User: The target is bacterial glutamyl-tRNA amidotransferase.

Target sequence: MSLVEQLDIDFKQALKARESEKVSVFRLVRSSIKNLEISKQGVASDEDVVEILQREIKQHKESIEANIKAERSEEVERLEQEVVLLLKYLPAQLSSEELAGIIKSVIAEKNATSMADLGRVMGGVMPNVHGRASGDVVGKMVREILSS

Starting binder sequence: SALKARLRAEIAALDAQIREINRQFDETGQKIDRVAAILAASKGKHKIGRKEEARLKAREIRLLKRFFKFDQKRAKTIKARNKRLYRLNELSS

In silico complex, binder last:
Amino acid sequence: MSLVEQLDIDFKQALKARESEKVSVFRLVRSSIKNLEISKQGVASDEDVVEILQREIKQHKESIEANIKAERSEEVERLEQEVVLLLKYLPAQLSSEELAGIIKSVIAEKNATSMADLGRVMGGVMPNVHGRASGDVVGKMVREILSS
Amino acid sequence: SALKARLRAEIAALDAQIREINRQFDETGQKIDRVAAILAASKGKHKIGRKEEARLKAREIRLLKRFFKFDQKRAKTIKARNKRLYRLNELSS
Repeated sequence: MSLVEQLDIDFKQALKARESEKVSVFRLVRSSIKNLEISKQGVASDEDVVEILQREIKQHKESIEANIKAERSEEVERLEQEVVLLLKYLPAQLSSEELAGIIKSVIAEKNATSMADLGRVMGGVMPNVHGRASGDVVGKMVREILSS
Repeated sequence: SALKARLRAEIAALDAQIREINRQFDETGQKIDRVAAILAASKGKHKIGRKEEARLKAREIRLLKRFFKFDQKRAKTIKARNKRLYRLNELSS
């Protein structure tokens, strides 16, 4: 069953249950999917949906950080619940240890030694982690390992 | 102190704008859902004429454009609000 189909089922369930906050989150994701489908003149793949979800989660985490700094705890809690909901549709995420292992293997394979190699390393890592870690998380860890 | 008060007022205004955009977003989404339900039902037991089907599809397209416009405005307004939250935090010691 595709992610689009799963999102549609869960959206309809949230509508029937009158879960207005969940309904709003689902509509946001479905809007992004529709915008993509119009732009590409085609059907959104599971990979497209994963990218959309990761982008939405990134925006949510930026809002969470800003609201934490301003001590807006009720808004933080609300946003965190939305992130939990969105994460449901992503594949199981790699642990820090698993991701570090993949990164170090690629660095060794490509004989990478410095930050000048960042792009080459990212190009080798991302196919091995697609959907199980965001590009931002991978990029941060690659930078940490290459600068050590 | 006057700068912090102005930032708090701006943040409150942007929060109110985000809430209003969210309301319009949900309202437009509900209208899209109703049109989509009618179109889906017309493929089964509740046939509608081809002219009526075309009008509903045109309405769906207009509602989707409005929905998309609200989505873009929402993203920009959230960004603006977050910038002010960071500024307020920097001024608070």

Model: All structures and binding effects discussed here are computed predictions, not experimental measurements.

User: What would you expect Y86L/N89A in the binder to do to the strength of binding, if anything?

Model: It is predicted to strengthen it. On the binder's second helix, Y86 hydrogen-bonds to target E65 and rests against E65, A66 and K69. Leucine keeps only the packing on A66 and K69, while A89 meets target K69 as the asparagine does. Smaller nonpolar side chains seem to suit this patch, though neither change can be credited alone. This variant becomes the parent sequence.

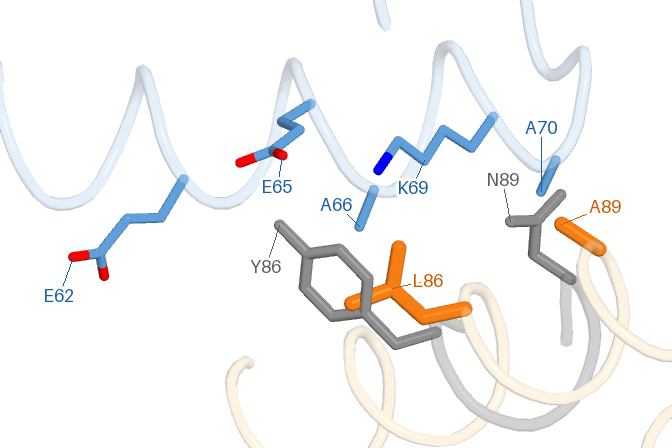
Y86L/N89A beside target E62, E65, A66, K69 and A70, with old side chains in gray, new ones in orange and target residues in blue. Only one of the repeated predictions is pictured each time, with dashes for its possible hydrogen bonds; only those that persist from model to model count as bonds in the text.

User: What's the binding verdict on D26S?

Model: Indifferent: no real change is predicted. In the parent sequence, D26 on the first helix only grazes target R27, and serine does the same, so the negative charge appears to add little here. The change is not kept.

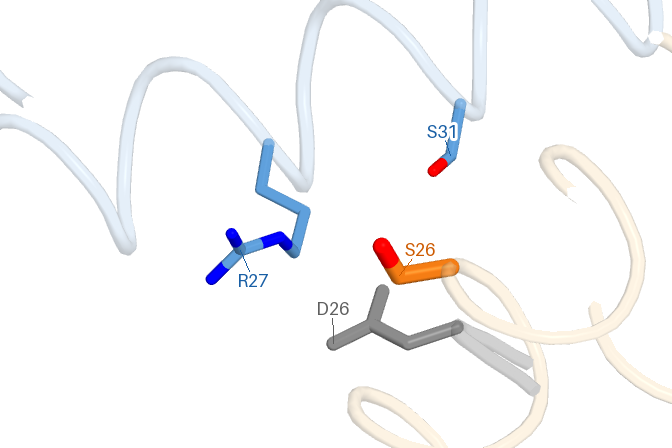
D26S near target R27 and S31, with the old binder laid onto the new pose.

User: Is binding lost with F68M/R74L?

Model: No, it's predicted to be preserved. On the second helix, M68 keeps the phenylalanine's contact with target N35 and adds S31. Binder R74 only brushes target L28, E56 and Q59, and leucine there makes no lasting contact. Binder F67 also gains packing on target R27, but with no net benefit, the parent sequence stays.

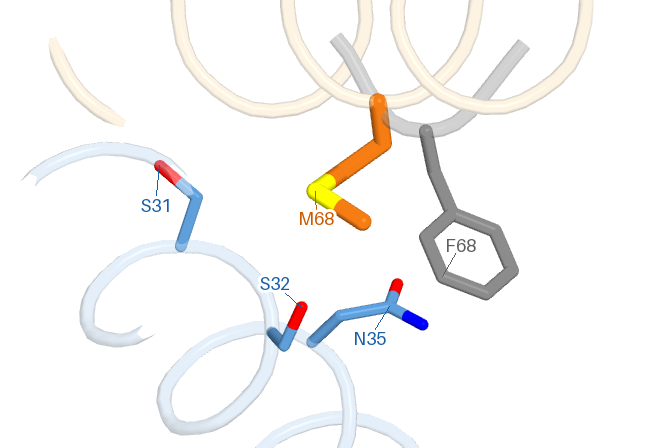
F68M with target S31, S32 and N35.

User: Could I11L weaken the interaction with the target?

Model: Yes, it is expected to weaken it. I11, on the first helix, lightly touches target R72, and leucine loses that touch, while binder R81 gains a salt bridge to target E75. These contacts do not readily explain the decline. I11 stays.

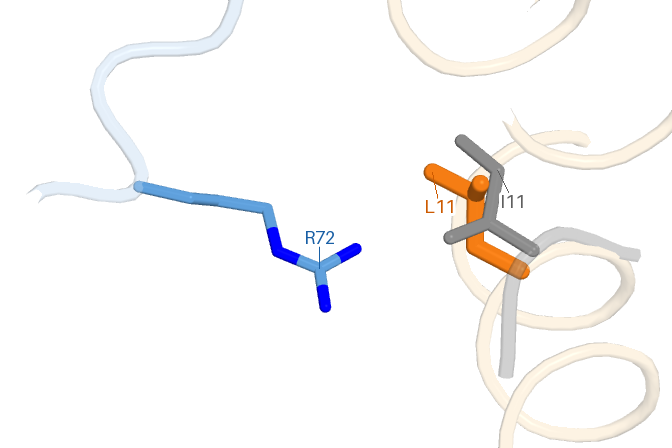
I11L with target R72.

User: What would you expect from G29D/L85E?

Model: Much weaker predicted binding. L85, on the second helix, nestles among target A66, N67, A70 and R72, whereas glutamate hardly reaches R72. D29, on the first helix, forms salt bridges to target R30 and K34 where glycine has no stable contact. However, the binder shifts, losing its D15 salt bridge to target R72 and its N82 hydrogen bond to target S63. A charge plausibly fits poorly against the target's alanines, but this step cannot separate the changes. Both are dropped.

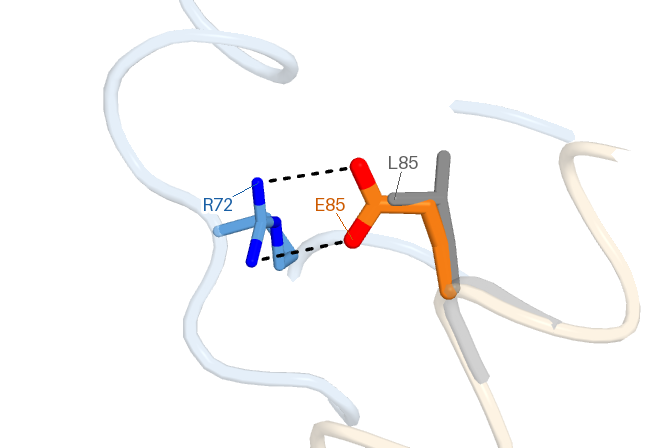
L85E near target R72, with the old binder superimposed on the new pose.

User: What's the verdict on R81F?

Model: Unfavorable: weaker binding is predicted. R81, on the second helix, lies near target R72, so removing its like charge might seem helpful. Yet phenylalanine only skims R72, and the salt bridge from binder D15 to that arginine disappears. That loss may outweigh any relief from repulsion, and R81 stays.

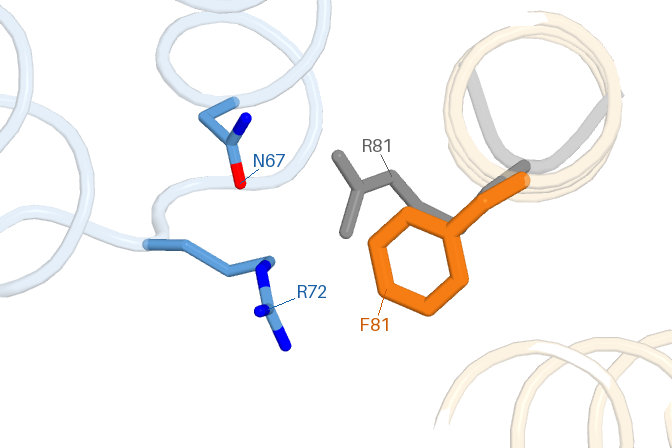
R81F with target N67 and R72.

User: Is binding lost with A75Y/N82K?

Model: Yes, predicted binding declines sharply. Both positions are on the second helix, where A75 has no regular target contact, while N82 hydrogen-bonds to target S63 and packs against S63 and A66. The variant cannot be placed reliably on the target, so its contacts are unknown. A long, charged lysine may not fit where asparagine does, but the bulky tyrosine could also matter. Neither is kept.

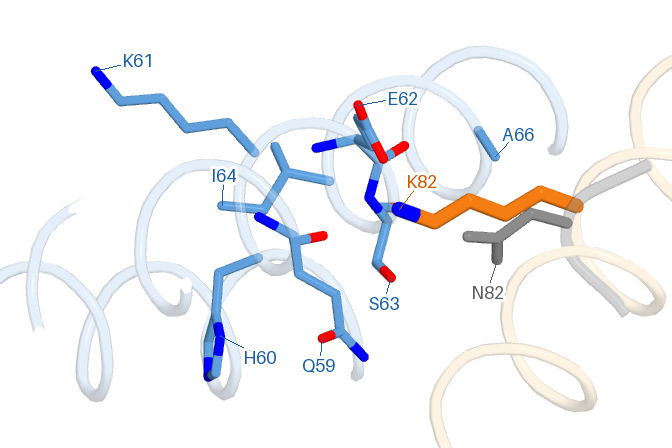
N82K with target Q59, H60, K61, E62, S63, I64 and A66, the variant laid onto the earlier design's pose.

User: Could L85W weaken the interaction?

Model: Yes, it is predicted to weaken it greatly. Leucine contacts target A66, N67, A70 and R72, but tryptophan keeps only A70. Nearby, binder N82 loses its hold on target S63, and binder L86 comes away from target A66. The large ring probably disturbs its neighbours' seating, suggesting that size matters here as well as hydrophobicity. L85 stays.

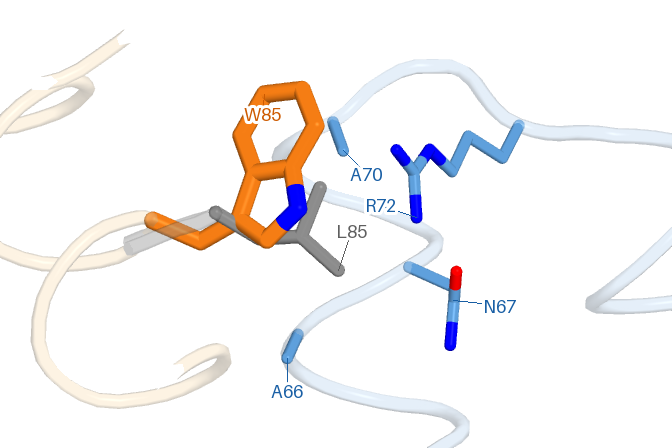
L85W with target A66, N67, A70 and R72.

User: What would you expect I78R/N82M to do to binding, if anything?

Model: Weaken it substantially, by prediction. I78, on the second helix, grazes target Q59 and S63, while arginine finds no steady partner. M82 still meets target A66 but lacks the amide that hydrogen-bonds to S63. The binder's D15 salt bridge and part of its L85 packing also go. This step alone cannot apportion the damage, and the parent sequence stands.

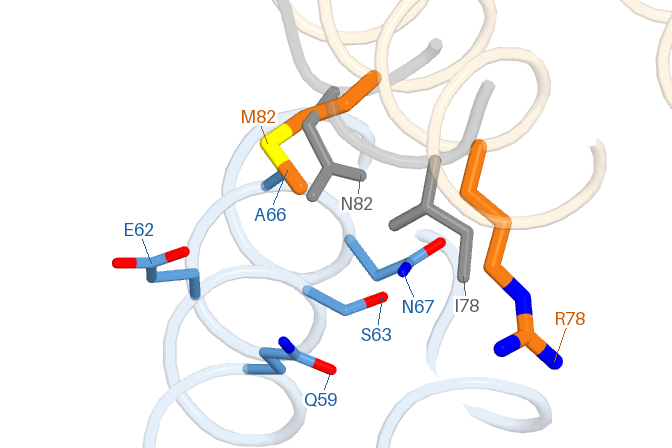
I78R/N82M with target Q59, E62, S63, A66 and N67.

User: What's the binding verdict on F67Y/N82S?

Model: Unfavorable: modelled binding is weaker. F67, on the second helix, rests on target S31; tyrosine keeps that contact, packs against target R27 and hydrogen-bonds to its backbone. Binder R81 also pairs with target E75. The shorter S82, however, only brushes target S63 and A66, without the hydrogen bond. That loss may outweigh the gains, though the changes are not separated. Neither carries forward.

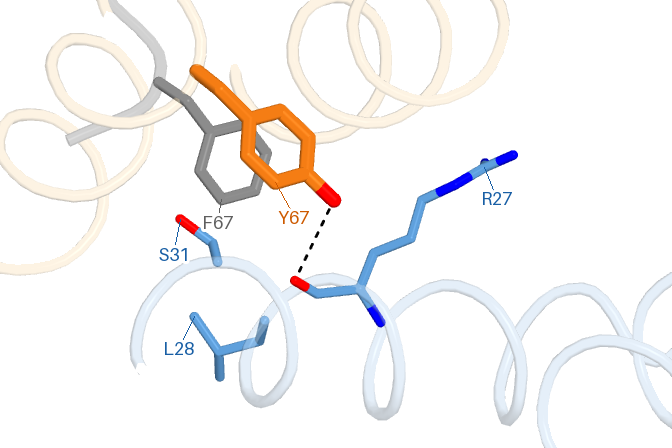
F67Y with target R27, L28 and S31.

User: Is binding lost with I78R alone?

Model: No, it's expected to hold about level. The faint contacts with target Q59 and S63 vanish at no apparent cost. This points to N82M, alone or through the combination, as the problem in I78R/N82M. The parent sequence keeps I78.

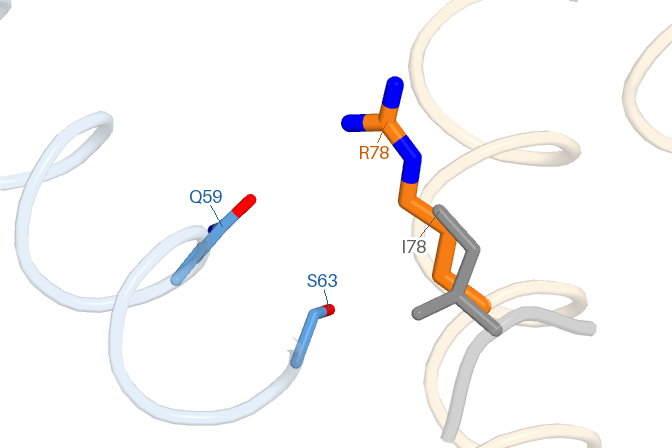
I78R with target Q59 and S63.

User: Could D15A/I78L weaken the interaction?

Model: Yes, a large weakening is predicted. Alanine removes the salt bridge from D15, on the first helix, to target R72, and L78 loses the isoleucine's light contacts. Binder L85 also leaves target N67, although binder R81 gains a salt bridge to target E75. Since position 78 tolerates arginine, D15A is the likelier cause, but it is not isolated. Both are set aside.

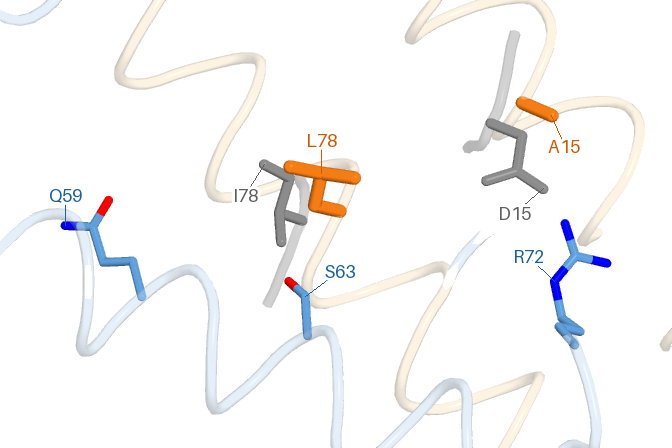
D15A/I78L with target Q59, S63 and R72.

User: What would you expect F25Q to do to the strength of binding?

Model: Strengthen it, according to the prediction. In the parent sequence, F25 on the first helix makes only glancing contact with target L28, and so does glutamine, so the contacts leave the gain unexplained. F25Q joins the parent sequence.

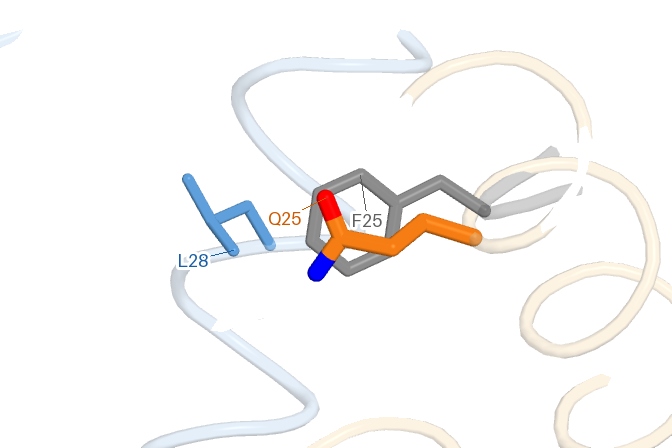
F25Q with target L28.

User: What's the verdict on D33T/L86S?

Model: Unfavorable: computed binding is weaker. D33, on the first helix, lies against target F11 and forms a salt bridge to R27; neutral threonine does neither and just reaches target K34. S86 gives up the leucine's packing on target A66 and barely meets K69. The binder shifts, bringing its I32, A36 and E60 against target I38 while its L64 and F67 lose contacts. Either the lost charge or the lost nonpolar surface could be responsible, and neither change is kept.

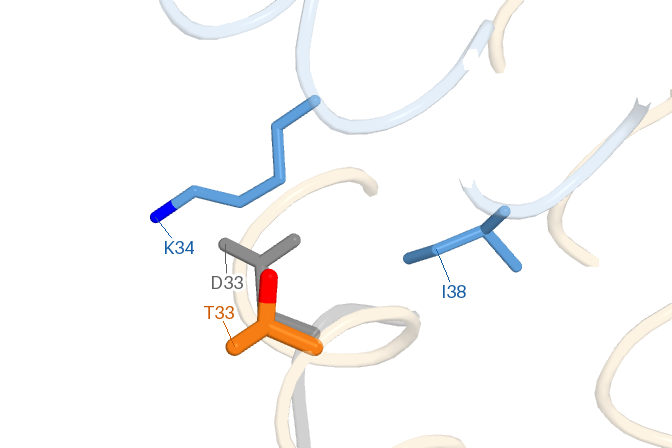
D33T near target K34 and I38, with the old binder overlaid on the new pose.

User: Is binding lost with Q25F/F67E?

Model: No, a gain is predicted. Where Q25 grazes target L28, the restored phenylalanine now packs against R27, L28 and S31. E67 gives up the ring's contact with target L28 but stays against S31 and hydrogen-bonds to it, a natural pairing for a carboxylate and a serine. Binder G29 gains a backbone hydrogen bond to target R27, and binder L64 trades target S31 for I38. Binder D26 loses a salt bridge to target R27, and binder D33 leaves target F11.

This variant becomes the parent sequence. It differs from the Y86L/N89A variant only by F67E, so glutamate is favored when F25 is present, perhaps because it leaves that ring room to settle.

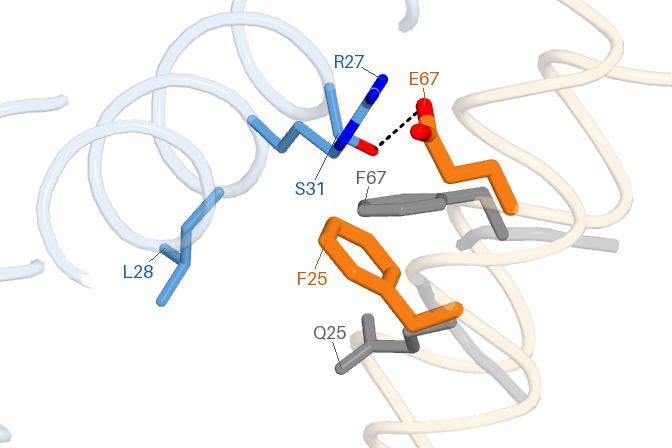
Q25F/F67E with target R27, L28 and S31.

User: Which design is best overall?

Model: The one carrying F67E/Y86L/N89A, which is predicted to bind far better than the start and has a confidently modelled interface.

Its sequence is: SALKARLRAEIAALDAQIREINRQFDETGQKIDRVAAILAASKGKHKIGRKEEARLKAREIRLLKREFKFDQKRAKTIKARNKRLLRLAELSS

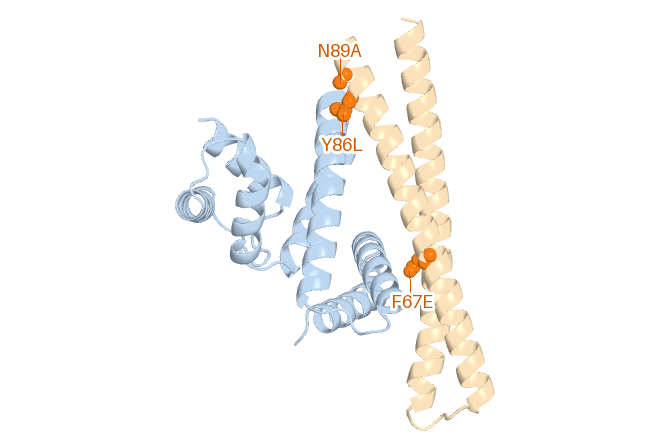
The whole final complex, with the target in pale blue, the binder in pale orange and side chains that differ from the start as orange spheres.

User: What does this target want from a binder?

Model: Along the target's stretch from S63 to R72, the predictions favor a binder with aspartate at 15 to pair with R72, asparagine at 82 to hydrogen-bond to S63, and leucine at 85 to fit among A66, N67, A70 and R72. Binder L86 and A89 together suit the neighbouring surface at target A66 and K69.

Along the target's stretch from R27 to I38, they favor binder F25 for packing alongside E67, which hydrogen-bonds to target S31. Binder D33 and the G29 backbone hold target R27, while nonpolar L64 and F68 on the binder cover target K34, N35 and I38. Binder positions 26, 68, 74 and 78 tolerate at least some substitution.

The predictions argue against a bulky ring at 85, and against I11L and R81F despite how harmless they look. They also disfavor a charge at 85, replacing N82, or removing the acid at 15 or 33, though that evidence comes from paired changes. Above all, they favor keeping binder D15, N82 and L85 engaged together, since no contact gained elsewhere in these variants makes up for disturbing them.